Variants of a minibinder against Mth938 domain-containing protein

The target is Mth938 domain-containing protein.

Target sequence: MASPKIASLSWGQMKVQGSTLTYKDCKVWPGGSRAWDWRETGTEHSPGVQPADVKEVAEKGVQTLVIGRGMSEALKVPPSTVEYLEKQGIDVRVLQTEQAVKEYNALVAQGVRVGGVFHSTC

Starting binder sequence: SEKARQLRQLQALYEKVRAKNLRELRKLIAENRAAGKSQGEIRQAAAAMTEDFLDFLRNLLKDEVIPVLLQ

Structure prediction before any mutation:
């Protein structure tokens, strides 16, 4: 299954190819997407993105996982989360969310099995 | 001191986030006016953006600033 493109990004709003939902925070993987609900994992801006936040996407067999750390880059990504992904052979890209979406869509266009988690506010 | 350095780093983070949010707020207002939205609609959208910033600030104070001050 192909990774869906991110169709649009603006502050607090993301649309993903194949989904009728508008997300504030989202997870995407080859063949799907869903809302990224920080309450499921207890995530806050600090200490930031937890391994549990990326586990679902990582388990879809992605080659690369892109993390959009916020439009203002306020969301931390601890080294432990990057290490968790790297131990599974996953290439990790941590970027400001506008840049993250551009990188993610470029990888989709290249046919890479890419997944991501994106925070579209702070 | 180490405490002072940590507080300066947290202040720099706050200033970066605050400045970006102010720019985004001005952009949101301008775009909504151009789209013909009512003042009430614009205030509602701005309030949502304000809530996102307040969540960040609460976390910054609770989990980073206060612990440094208690060192």
């Amino acid at each position: 299954m192909a990774s869906p493109k991110i169709a649009s990004l603006s502050w607090g709003q993301m649309k993903v190819q194949g989904s009728t939902l508008t997300y504030k925070d989202c997870k995407v993987w080859p063949g799907g997407s869903r809302a990224w609900d920080w309450r499921e994992t207890g995530t806050e801006h600090s200490p930031g993105v937890q391994p549990a936040d990326v586990k679902e996407v990582a388990e879809k067999g992605v080659q690369t996982l892109v993390i959009g750390r916020g439009m203002s880059e306020a969301l931390k990504v601890p080294p432990s989360t990057v290490e968790y992904l790297e131990k599974q052979g996953i290439d990790v890209r941590v970027l400001q969310t506008e840049q993250a979406v551009k990188e993610y869509n470029a990888l989709v266009a290249q046919g890479v099995r890419v997944g991501g988690v994106f925070h579209s506010t702070c | 001191s180490e405490k002072a350095r940590q507080l300066r780093q947290l202040q720099a983070l706050y200033e970066k986030v605050r400045a970006k949010n102010l720019r985004e707020l001005r952009k949101l207002i301008a775009e909504n006016r151009a789209a013909g939205k009512s003042q009430g609609e614009i205030r509602q959208a701005a309030a949502a953006m304000t809530e996102d910033f307040l969540d960040f600030l609460r976390n910054l104070l609770k989990d980073e600033v206060i612990p440094v001050l208690l060192q």

All structures and outcomes here are computed predictions, and none has been tested by experiment.

The first mutant is F56H. Phe56, in the binder's second helix, rests against the target's His45, Ala74 and Cys122. The mutant ranks lower than the starting design. Histidine keeps Ala74 and Cys122 but trades His45 for Ser72, and the binder shifts, breaking the salt bridge from its Lys16 to target Glu73. A smaller, more polar ring probably fills this site less well.

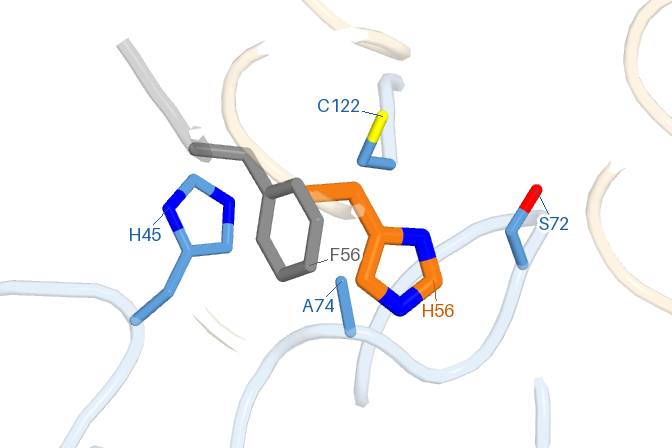
F56H beside target His45, Ser72, Ala74 and Cys122, with the old side chain in gray, the new one in orange and target residues in blue. These views use one predicted model apiece and draw its polar contacts as dashes; only those that persist from model to model count as bonds in the text.

N59S shortens Asn59 in the second helix, which lies against target Glu44 and hydrogen bonds to it and to the Ser46 backbone. Predicted binding is about the same as for the start. Serine keeps only the backbone bond, while binder Asp52 gains hydrogen bonds to target Thr121 and the Cys122 backbone, which may offset the loss. The edit is not kept.

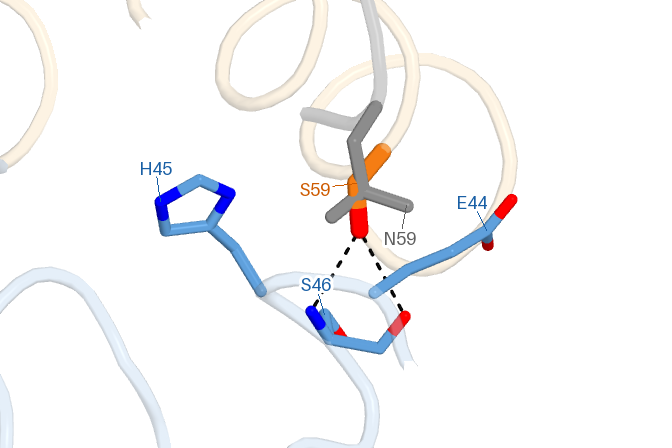
N59S with target Glu44, His45 and Ser46.

F56S puts serine in place of the ring that meets target His45, Ala74 and Cys122. This is predicted to impair binding severely. The binder can no longer be placed reliably on the target, so no new contacts can be described. Together with the histidine mutant, this suggests that a large nonpolar group here anchors the interface.

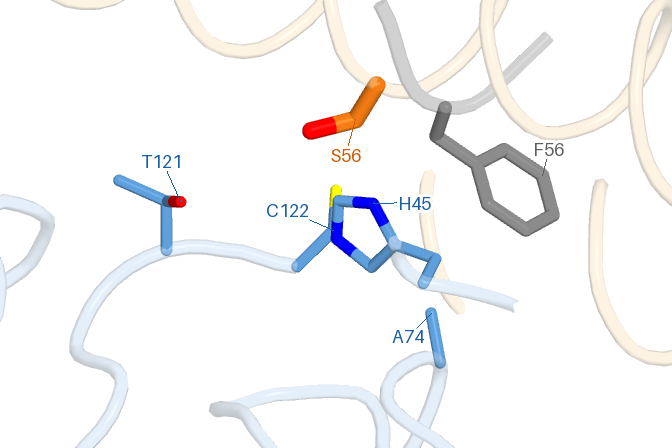
F56S with target His45, Ala74, Thr121 and Cys122.

In the binder's first helix, E24V replaces a glutamate that leans on target Trp11. The edit is computed to be unfavorable. Valine still touches Trp11, so the contacts do not explain the result. Its short, branched side chain may cover the ring differently or suit the helix less well.

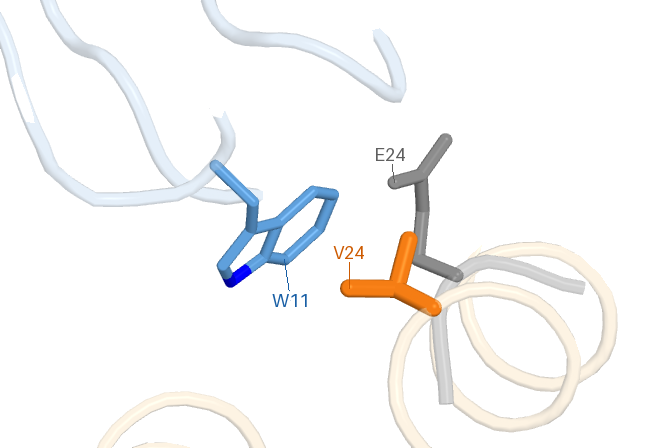
E24V next to target Trp11.

F53A removes a ring in the second helix that only grazes target Cys122. The mutant ranks about level with the start and is set aside. Alanine also grazes Cys122, and other contacts rearrange: binder Lys20 gains a salt bridge to target Glu98, while binder Asn59 loses its hydrogen bond to target Glu44. Unlike Phe56, this phenylalanine appears to contribute little.

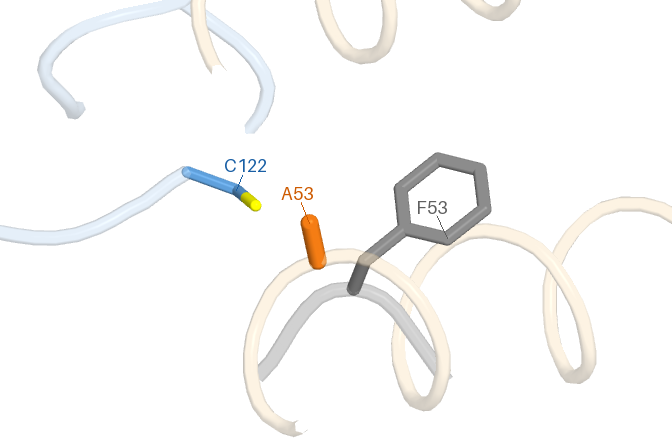
F53A near target Cys122.

D63N changes Asp63 in the second helix, whose negative charge sits close to that of target Glu44. The edit is expected to enhance affinity. Asparagine hydrogen bonds to Glu44 and to the target's Ser46 backbone. The likely reason is that a neutral amide of nearly the same size removes the repulsion and supplies a hydrogen bond donor. This mutant becomes the best design so far, and D63N is carried forward.

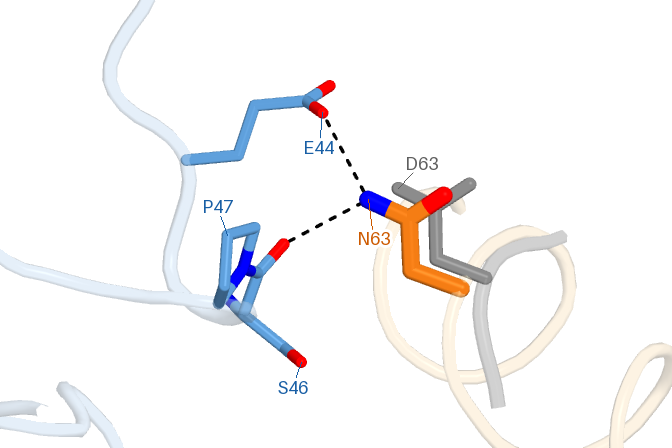
D63N with target Glu44, Ser46 and Pro47.

E24P+F56Y alters both the glutamate against target Trp11 and the phenylalanine against target His45, Ala74 and Cys122. By the score, the pair is inferior to the best design so far. Proline still meets Trp11, but tyrosine loses Cys122, and the salt bridge from binder Lys16 to target Glu73 disappears. Proline may distort the first helix, and the added hydroxyl may fit poorly, but the two effects cannot be separated.

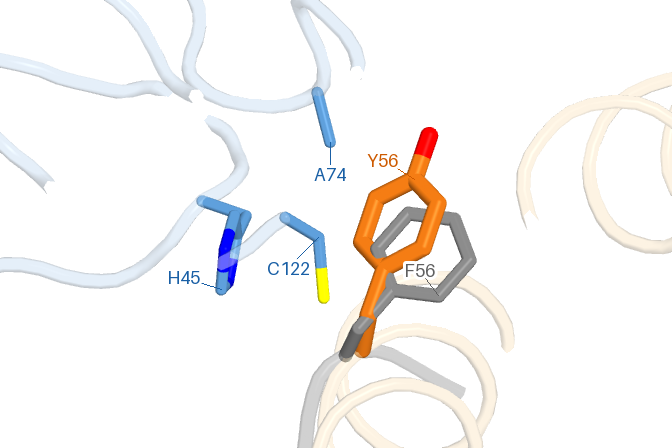
F56Y, from E24P+F56Y, with target His45, Ala74 and Cys122.

N59Q lengthens binder Asn59, which now touches target Glu44, His45 and Ser46 and hydrogen bonds to Glu44 and the Ser46 backbone. The ranking is essentially unchanged. Glutamine stays against Glu44 but moves its hydrogen bonds to the side chain and backbone of His45. One set of polar contacts seems to substitute for another, and Asn59 stays.

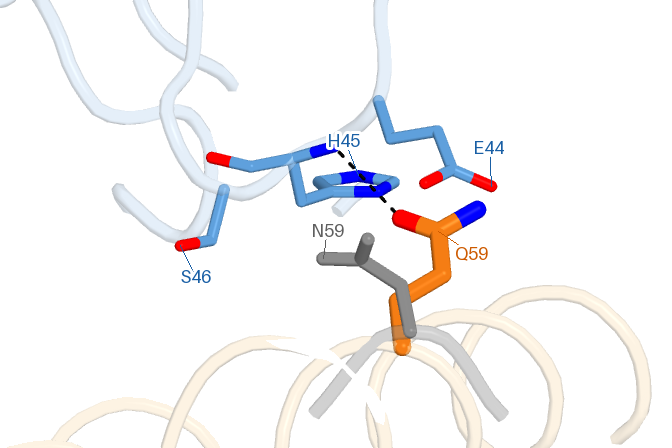
N59Q with target Glu44, His45 and Ser46.

K16N replaces a lysine in the first helix that forms a salt bridge with target Glu73. Affinity is expected to fall. Asparagine instead hydrogen bonds to the backbone of target Ser72, which apparently does not make up for the lost charge pair.

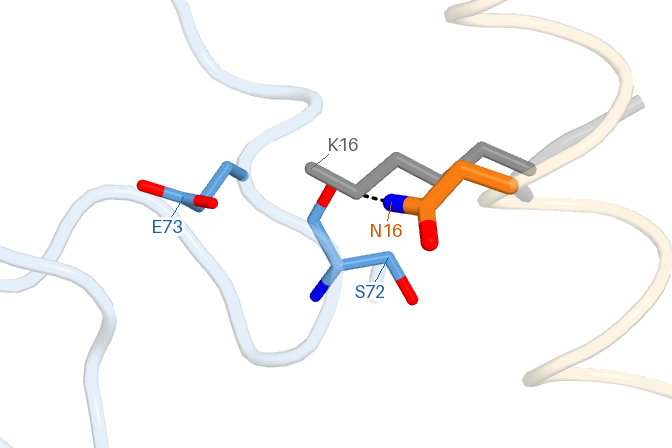
K16N with target Ser72 and Glu73.

One helical turn along, K20R changes a lysine lying against target Trp11 and Ser72. The mutant ranks higher than the best design so far. Arginine keeps the Trp11 contact, hydrogen bonds to the target's Met71 backbone and forms a salt bridge with its Glu98. The longer reach and multiple donors of the guanidinium group probably let it serve these partners at once. K20R is carried forward with D63N.

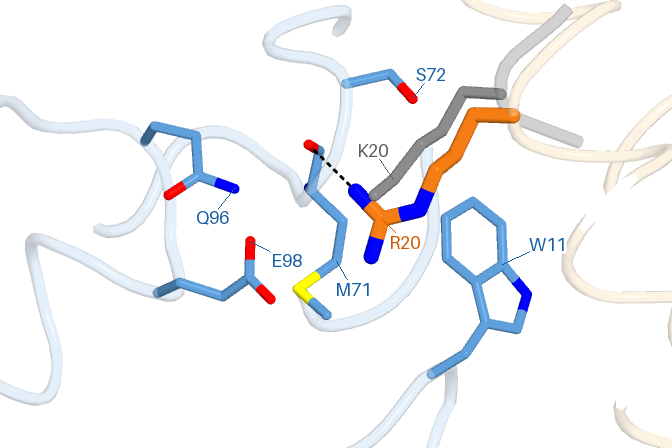
K20R among target Trp11, Met71, Ser72, Gln96 and Glu98.

E24D shortens the binder glutamate resting on target Trp11 by one methylene group. The change is computed to be strongly unfavorable. Aspartate has the same charge but hardly reaches the ring, which suggests that length matters here. Aspartate and the earlier valine are both shorter than glutamate and less suited to a helix, and either property could contribute.

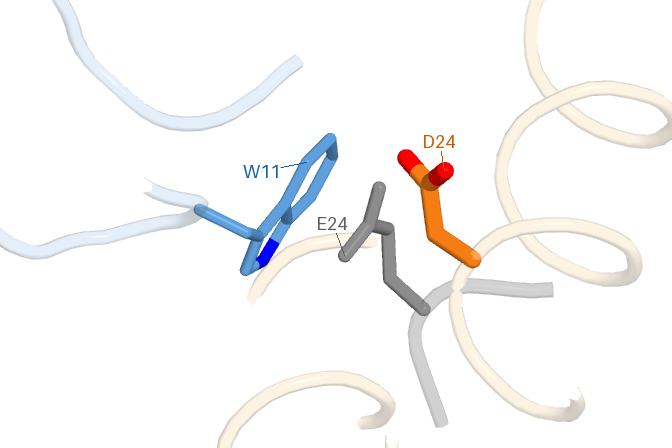
E24D next to target Trp11.

R20K+N59E edits both helices. Binder Arg20 engages target Trp11, Met71 and Glu98, while binder Asn59 bonds to target Glu44 and the Ser46 backbone. The combination is predicted to impair binding. Lysine touches target Met71 and Ser72 without the Glu98 salt bridge, and glutamate hydrogen bonds to target His45 but brings a negative charge close to Glu44. The earlier K20R result suggests that losing arginine is costly. Repulsion at position 59 may add to this, though N59E is not tested alone.

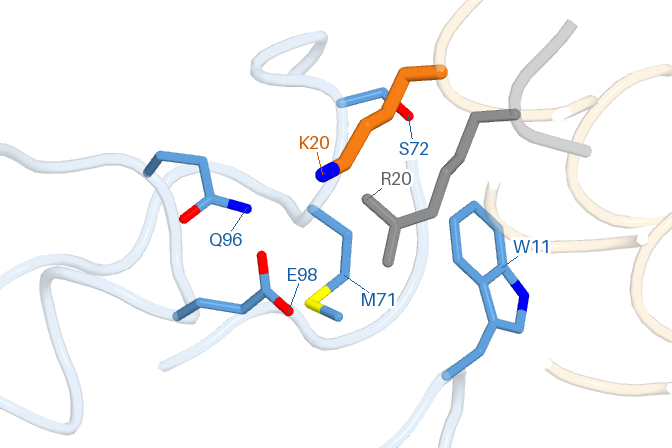
R20K, from R20K+N59E, among target Trp11, Met71, Ser72, Gln96 and Glu98.

V17M+K62R changes a first-helix valine touching target Cys122 and a second-helix lysine paired with target Glu44. This mutant ranks far below the best design so far. Methionine touches target Ser72 as well as Cys122, and arginine preserves the Glu44 pairing, but binder Arg20 loses its salt bridge to target Glu98. The longer methionine might disturb nearby Arg20, although the drop cannot be assigned to either edit.

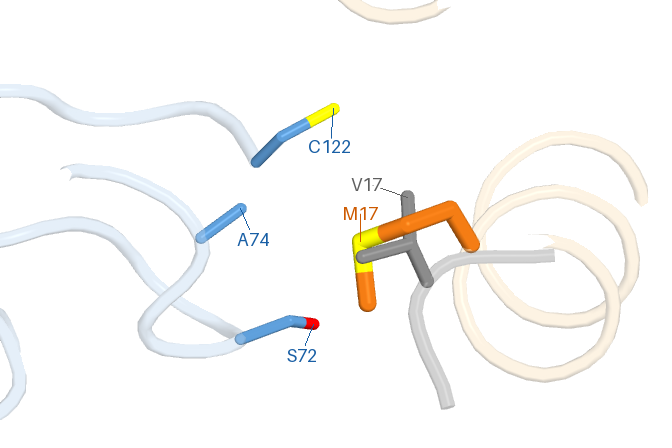
V17M, from V17M+K62R, with target Ser72, Ala74 and Cys122.

N59H places a ring where the binder's asparagine bonds to target Glu44 and the Ser46 backbone. It is expected to reduce affinity sharply. Histidine retains the Glu44 contacts but makes no backbone bond. Serine and glutamine, both tolerated, each bond to the backbone of this target loop, so that interaction may be what the stiffer ring fails to supply.

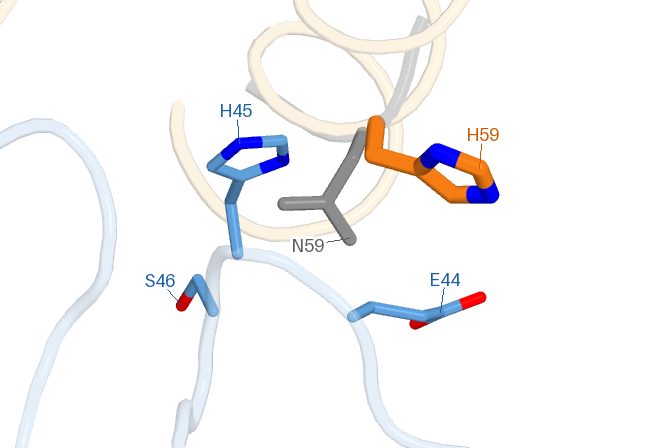
N59H with target Glu44, His45 and Ser46.

In L13V+N63Y, the old first-helix leucine contacts target Ala74, and the old asparagine bonds to target Glu44 and the Ser46 backbone. The mutant is far inferior by the score. Valine makes no lasting contact with the target, and tyrosine only brushes Glu44 and Ser46. Binder Phe56 also loses Cys122, Lys62 its salt bridge to Glu44, and Glu64 its hydrogen bond to Ser46. A shortened nonpolar side chain and a bulky ring beside the target loop could each loosen the fit, and their shares are unknown.

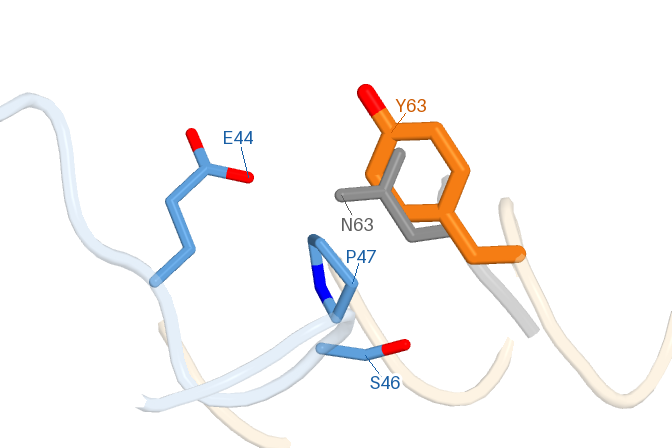
N63Y, from L13V+N63Y, with target Glu44, Ser46 and Pro47.

L28R+L57A replaces a leucine in each helix, neither in consistent contact with the target. The pair is predicted to improve binding. Arg28 hydrogen bonds to the backbone of target Trp11, Ala57 remains without a stable target partner, and binder Arg20 now also rests against target Met71. A long donor side chain extending the interface is a plausible reason, but an effect of L57A on the binder's own packing cannot be excluded. Both edits join the best design so far.

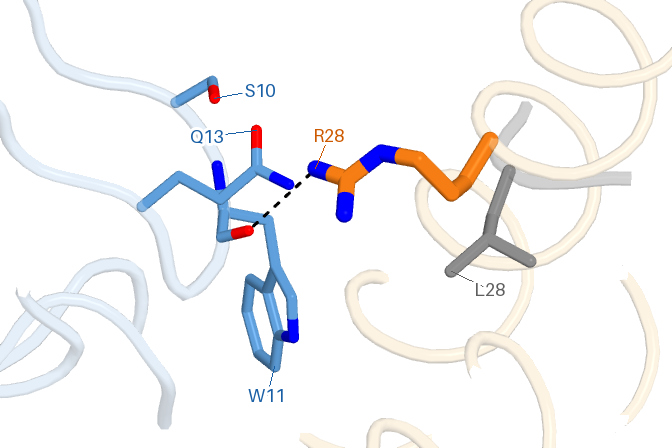
L28R, from L28R+L57A, with target Ser10, Trp11 and Gln13.

N63I replaces binder Asn63, which at this stage hydrogen bonds only to the backbone of target Ser46. The edit is computed to be roughly neutral and is not kept. Isoleucine lies against Ser46 without that bond. This suggests that the earlier gain from D63N owes more to removing a negative charge than to adding hydrogen bonds.

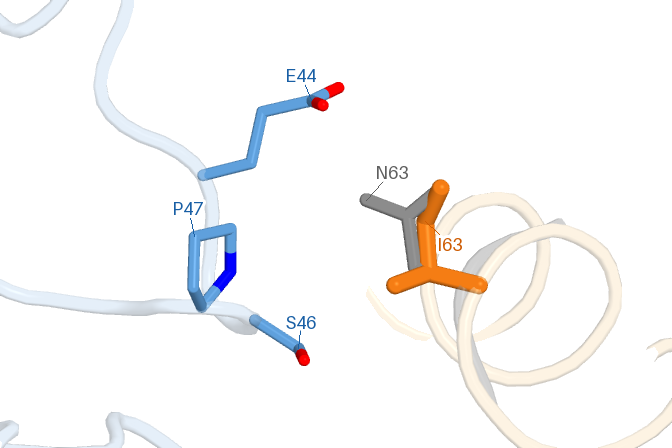
N63I with target Glu44, Ser46 and Pro47.

The best design overall is K20R+L28R+L57A+D63N. It ranks far higher than the start, and its interface is predicted with confidence.

Final binder sequence: SEKARQLRQLQALYEKVRARNLRELRKRIAENRAAGKSQGEIRQAAAAMTEDFLDFARNLLKNEVIPVLLQ

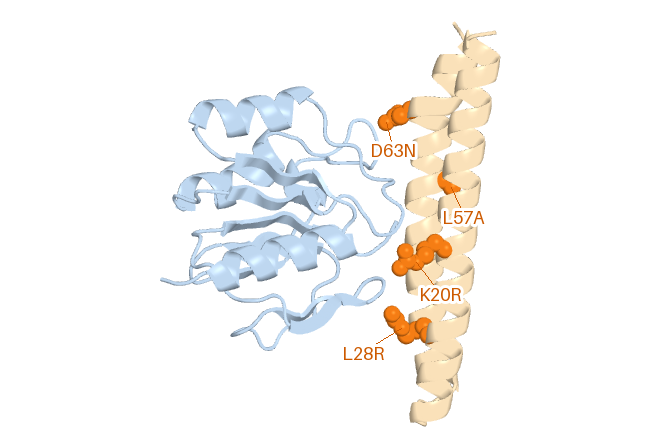
The final complex, with the target in pale blue, the binder in pale orange and the side chains that differ from the start as orange spheres.

Against this target, the predictions favor a nonpolar anchor flanked by well-matched polar contacts. The anchor is binder Phe56 on target His45, Ala74 and Cys122, with binder Leu13 and Val17 touching the same patch. Histidine and especially serine are unfavorable at position 56, whereas the binder's Phe53 ring appears dispensable.

Along the first helix, the predictions favor long side chains: lysine at 16 to pair with target Glu73, arginine at 20 to span target Trp11, Met71 and Glu98, and glutamate at 24 to lie on Trp11, which binder Met49 also touches. Arginine at 28 reaches the Trp11 backbone and is favored in combination with alanine at 57.

Beside the target loop from Glu44 to Ser46, they favor an uncharged residue at binder position 59 that can hydrogen bond to the backbone, as asparagine, serine and glutamine do, and an uncharged one of moderate size at 63, such as asparagine or isoleucine. Binder Lys62 and Glu64 add salt bridges to target Glu44 and Lys76, respectively. The changes computed to be worth avoiding are negative charge close to target Glu44, histidine at binder position 59, shorter side chains at 16 and 24, and loss of the phenyl ring at 56.